# Shaping a minibinder against a bacterial HAD family hydrolase

Our target is a HAD family hydrolase from a candidate bacterial phylum.

Target sequence: MIKSIVFDLNGVILDSSTHRMDEEMVDLLRYLSDTDFKLHLFSNTSKQAINILDAKYDFLKYFHNVILVEDTGLSKPSDASFENLLKVTGEAGEEMVYIDDGKDNLRQAERYGMIAIPFVDADRLRISLASLDI

Starting binder: GKDEDEEISDEDIEKVIEKFKKVIEEFKELIEEKKKKGKPPDEEVEELFNKAVEFLMEIKEKFGEDSDHEELEDLMERFIDILYDFLVKYLLN

A model of the two together, with the target as the first chain:
């Protein structure tokens, strides 16, 4: 039973080259935040970068947990980072959908039992989520 | 109609300004920490931070004068861009 959706930041919600949030992704986050699914942000991005972005976009409010590299001292796709994700959320990997554009991160998520969705764009993500009854 | 994506209240802008001030204060603390470790910013990096502070001051001034939300939005984006550049070039190294 899926209980939560885990999002990468860079290359999914944020265009790393422009530092702009994708409006369709922010809209999707707002929509999902009104469901019973918990949203988690899981990113190698620093706390300082997140705070800069949130100061303008006010997007962190949609997430139940924000898990950053600072918390673990080790970046994705390390075992320690994914173990910390499970520890902080108190959830099993089989209860999670994981969205990322990085192949190594996706492969690691699958190893922890998560349903990994390679990110292309918001429209395709919506189709993938709908196929999971989300 | 108005562009609903740009419909932001004065209260919302005031909250953004306050959050920007907190980010600047946190960065000042981090800069001092790096200086104590013998890693002061060079001239180019220091100018990025000074420019970010200048953008924040301009945002505050313009907000107090006329409430042109489109101009304020542009300044906010410039603040984010230059502060992010400073972060990557200096604080995260």

Every structure and binding effect here is computed, and confirming any of them would take experiments.

## 1. F20Y, E77K and D81E

We begin with binder F20, which rests on target A55, and binder E77 and D81, which form salt bridges with target R20. With all three changed, predicted binding is on par with the running best, so we keep the starting design.

Y20 still touches A55, but both bridges go. The binder shifts, and new contacts, including its K19 pairing with target D54, may compensate.

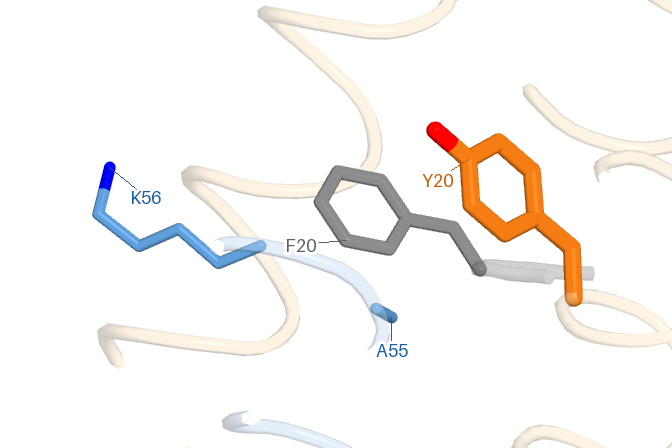
F20Y beside target A55 and K56, with the old side chain gray, the new one orange and target residues blue. Here and below, any dashes link polar atoms that lie close in one sampled model; the text goes by what most predictions agree on, which may be fewer bonds.

## 2. E26Y, F27K and E77Q

In the binder's first helix, E26 grazes target Q48 and N51, and F27 lies against Q48 and I52; E77 pairs with target R20. In silico, these changes should lower affinity.

No reliable pose emerges. Putting a charge against I52 is one plausible cost.

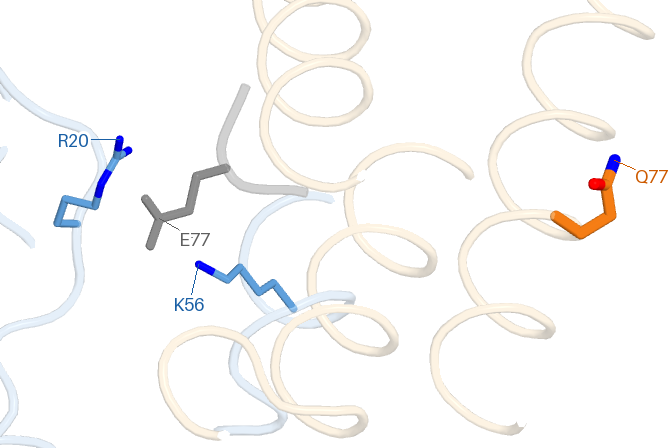
E77Q overlaid on the earlier pose, with target R20 and K56.

## 3. F27M and L83I

Binder F27 and L83 meet target I52 from the first and third helices. Relative to the running best, modelled binding deteriorates sharply.

The binder's placement becomes uncertain. Both replacements are hydrophobic, so shape probably matters around I52.

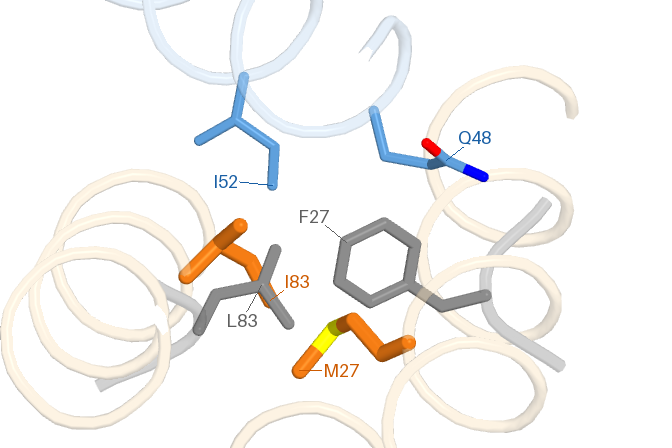
F27M and L83I with target Q48 and I52.

## 4. K19Y, E73D and E77D

Binder K19, E73 and E77 form salt bridges with target D58, K56 and R20, respectively. The binding outlook is likely very negative.

We get no trustworthy complex. Removing a positive charge and shortening two acids could disturb those pairings, but we cannot single out one change.

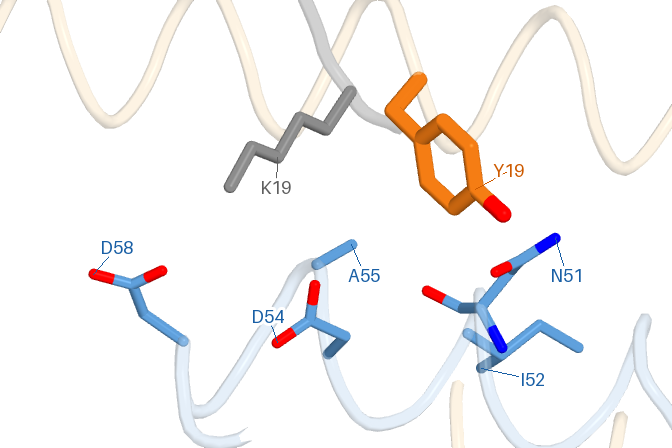
K19Y with target N51, I52, D54, A55 and D58.

## 5. F20W

Now we change only binder F20, the ring on target A55. This variant's predicted binding is far weaker than the running best's.

It finds no convincing pose. Perhaps tryptophan's double ring is too bulky for a spot that can take tyrosine.

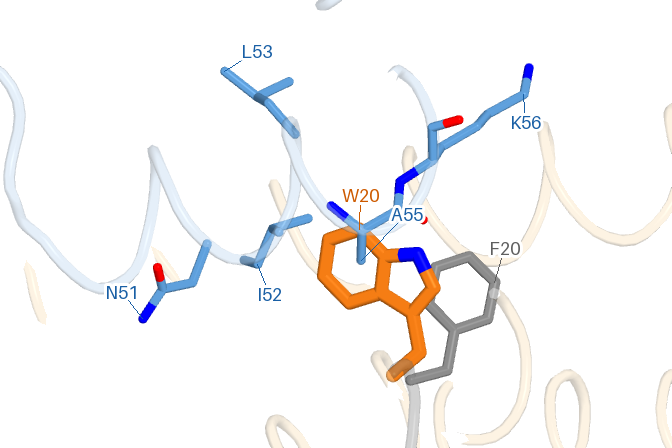
F20W overlaid on the earlier pose, near target I52, A55 and K56.

## 6. V16G

Binder V16 only brushes target A55. In silico, glycine should lower affinity greatly.

The docking is unreliable. So light a contact hardly explains this; glycine may instead destabilize the first helix.

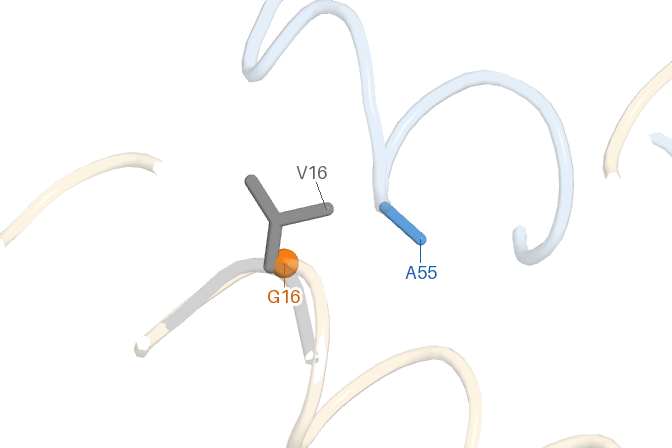
V16G overlaid on the earlier pose, with target A55.

## 7. V16I, E77D and L87D

Binder V16 skims target A55, E77 pairs with target R20, and L87 sits against target Q48 and A49. Modelled binding improves, and this candidate becomes the running best.

I16 reaches target K56, D77 bridges to both R20 and K56, and D87 hydrogen bonds to target S46. Binder D81 trades R20 for a hydrogen bond to target H19. Any of these could help, and E77D also appears in unfavorable candidate 4, so the credit stays shared.

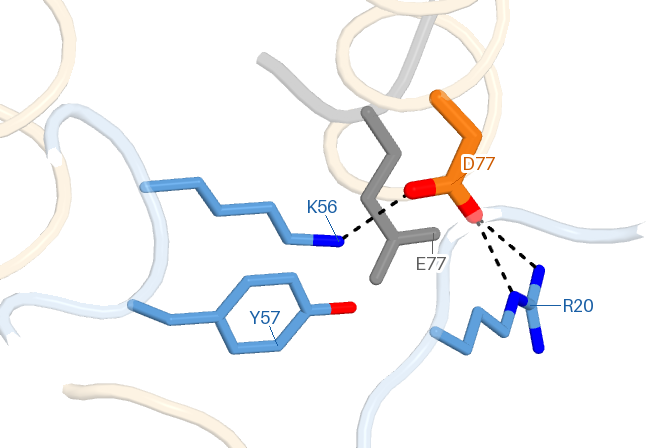
E77D with target R20, K56 and Y57.

## 8. K19W

Binder K19 lies across target A55 and pairs with D58. The outlook for binding is likely strongly negative.

No dependable pose appears. As with tyrosine, a bulky ring probably makes a poor substitute for a flexible, positive side chain beside an acid.

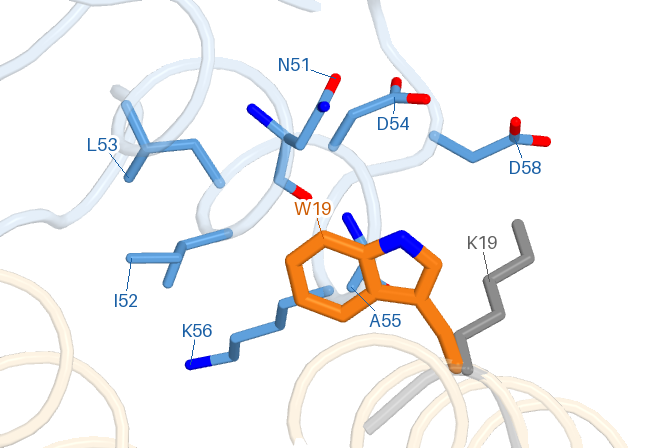
K19W overlaid on the earlier pose, near target D54, A55 and D58.

## 9. L83I and D87E

Binder L83 touches target I52, while D87 hydrogen bonds to target S46. Here, computed binding is much weaker than the running best's.

The pose is unresolved. L83I has now featured in two steep declines, suggesting that branching near the backbone fits badly, though glutamate's extra length may also matter.

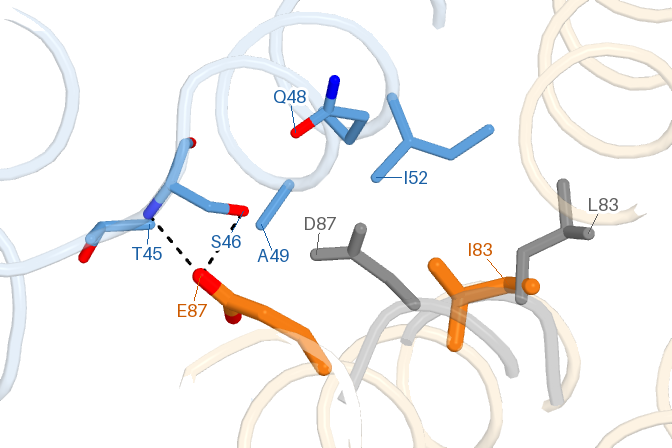
D87E and L83I with target T45, S46, Q48, A49 and I52.

## 10. Y84L

Binder Y84, in the third helix, contacts target H19, A49 and L53. In silico, leucine should raise affinity, and we carry it forward.

L84 keeps H19 and A49 and touches I52 in place of L53. This lone change suggests that a compact hydrophobic side chain fits the patch better.

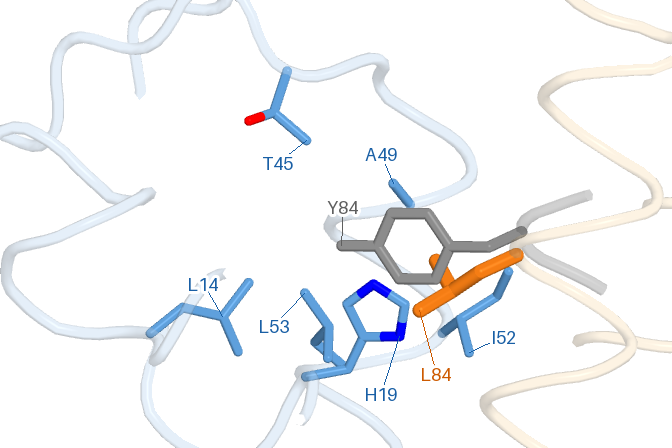
Y84L with target H19, A49, I52 and L53.

## 11. I16V, L83F and L91I

Binder I16 leans on target K56, L83 meets I52, and L91 grazes Q48. Against the running best, predicted binding deteriorates markedly.

F83 still touches I52, but V16 and I91 have no steady partners. The pose moves, and binder K19 and F20 leave target A55. The larger ring may be pushing the binder out of position.

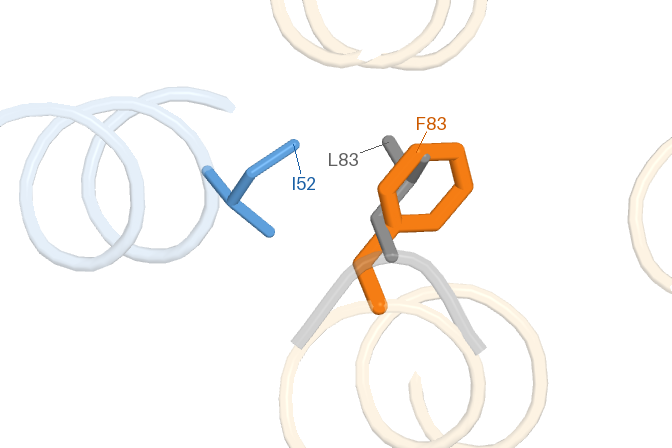
L83F with target I52.

## 12. K19Y and V23W

Binder K19 pairs with target D58, and binder V23 rests on target I52. The binding outlook is likely much poorer.

There is no credible pose to inspect. Lost charge at 19 and crowding at 23 are both possible causes.

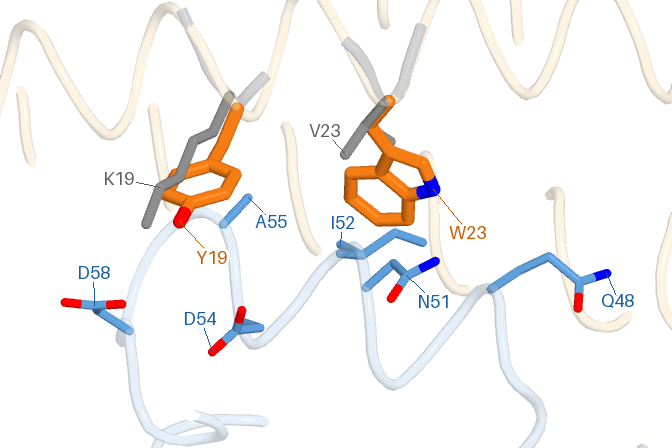
V23W and K19Y overlaid on the earlier pose, near target I52, A55 and D58.

## 13. D87R

Binder D87 hydrogen bonds to target S46 and Q48. With arginine, modelled binding is far weaker than the running best's.

Yet R87 keeps a bond to S46 and adds a salt bridge to target E70, while binder L92 leaves S46. These contacts do not explain so large a drop.

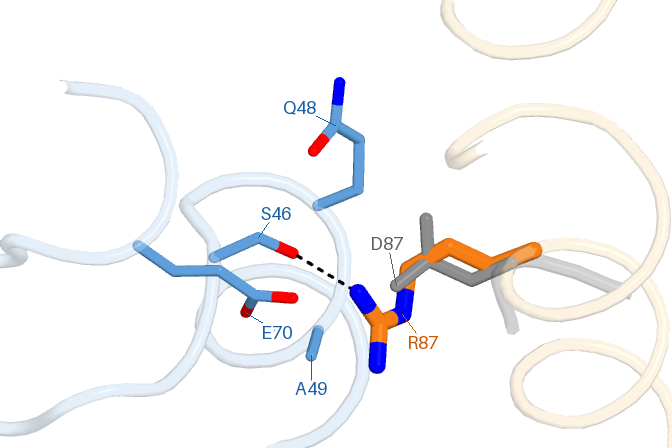
D87R with target S46, Q48, A49 and E70.

## 14. F20L and L91I

Binder F20 covers target A55 and K56, while L91 lightly touches target Q48. In silico, this pair should lower affinity considerably.

I91 stays marginal, L20 only skims A55, and binder I16 loses K56. The ring may support its neighbor's packing, although L91I could contribute to the decline.

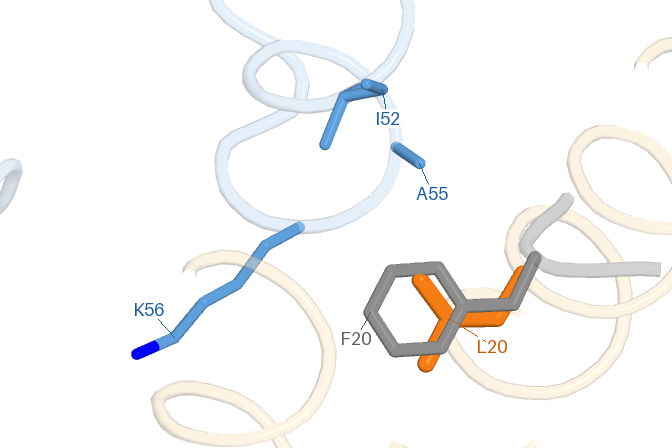
F20L with target I52, A55 and K56.

## 15. E26Y, L84Q and L91R

Binder E26 and L91 brush target N51 and Q48, respectively, and L84 contacts target H19, A49 and I52. Computed binding deteriorates steeply.

Y26 and R91 both hydrogen bond to Q48, but Q84 retains only I52, and binder D81 and L92 lose their partners. The new bonds apparently cannot repay those losses.

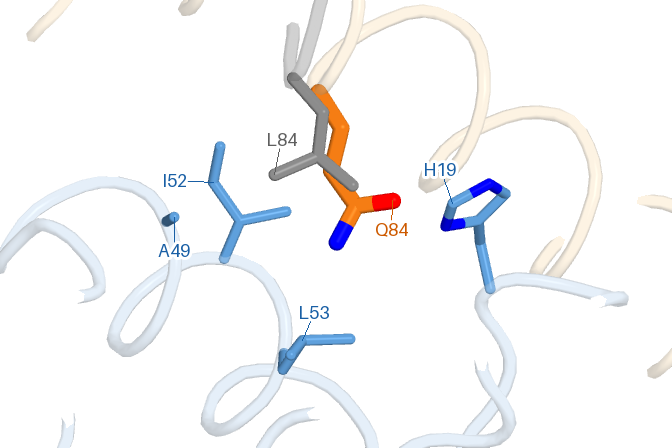
L84Q with target H19, A49, I52 and L53.

## 16. D77P

Binder D77 forms salt bridges with target R20 and K56. The outlook for binding is likely very unfavorable.

P77 still touches R20 but forms neither bridge. Since candidate 1 tolerates losing this acid, proline's tendency to distort a helix may be an important part of the cost.

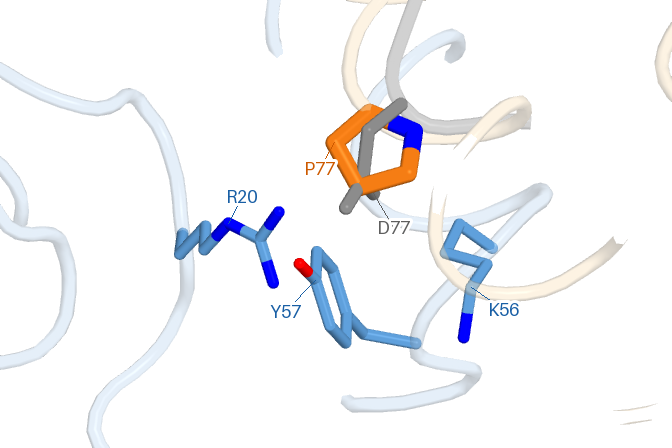
D77P with target R20, K56 and Y57.

## 17. D3S and K19R

Binder D3, in a loop, has no steady target contact; K19 touches target A55 and pairs with D58. Predicted binding is stronger, giving us a new running best.

S3 also makes no steady contact. R19 lies against A55 and D58 and hydrogen bonds to A55's backbone, in place of the salt bridge. Arginine is the likelier contributor, though we never see it changed alone.

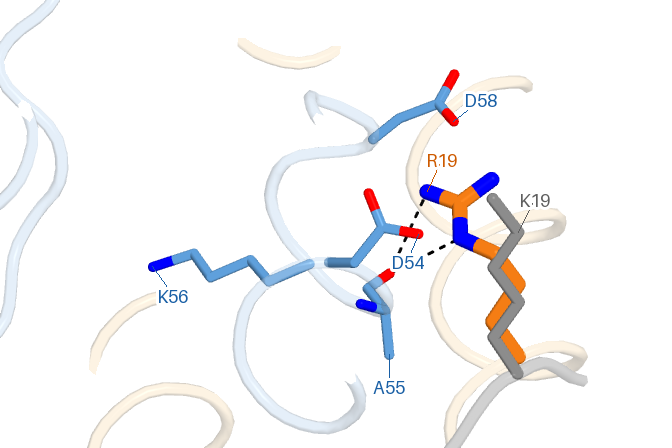
K19R with target D54, A55, K56 and D58.

## 18. G1S, F20S and E47G

Binder G1 and E47 have no steady hold on the target, while F20 covers target A55 and K56. In silico, these changes should lower affinity, so the running best stands.

S20 scarcely reaches A55. Binder R19 gains a bond to target D54's backbone and a bridge to D58, which may partly offset the missing ring. Glycine could also loosen the second helix.

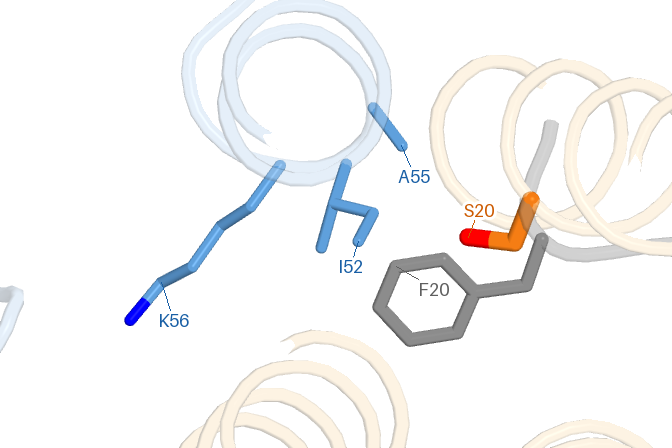
F20S with target I52, A55 and K56.

## What this target wants

Candidate 17 is the best overall, carrying D3S, V16I, K19R, E77D, Y84L and L87D. Its modelled interface is confident, and its predicted binding is far better than the start's.

Final binder: GKSEDEEISDEDIEKIIERFKKVIEEFKELIEEKKKKGKPPDEEVEELFNKAVEFLMEIKEKFGEDSDHEELEDLMDRFIDILLDFDVKYLLN

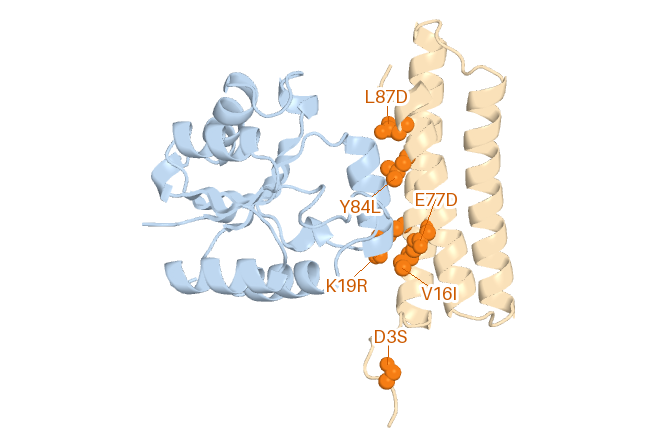
The final complex, with the target pale blue, the binder pale orange and side chains that differ from the start as orange spheres.

The predictions favor a closely fitted hydrophobic center around the target helix running from Q48 to Y57. Binder F27, I80, L83 and L84 surround target I52, while binder I16, F20 and M76 cover the A55 and K56 end. Leucine suits 83 and 84, and a single aromatic ring suits 20.

Around that center, they favor polar partners: a long, positive side chain at binder 19 near target A55 and D58, acids at 73 and 77 for target K56, and aspartates at 81 and 87 for target H19 and S46.

They argue against aromatics at binder 19, tryptophan at 20, arginine at 87, and glycine at 16 or proline at 77 within the helices. Less certainly, because other changes come along, they discourage reshaping 27 or 83, shrinking 20 and making 84 polar. Extra hydrogen bonds or salt bridges alone do not guarantee better predicted binding.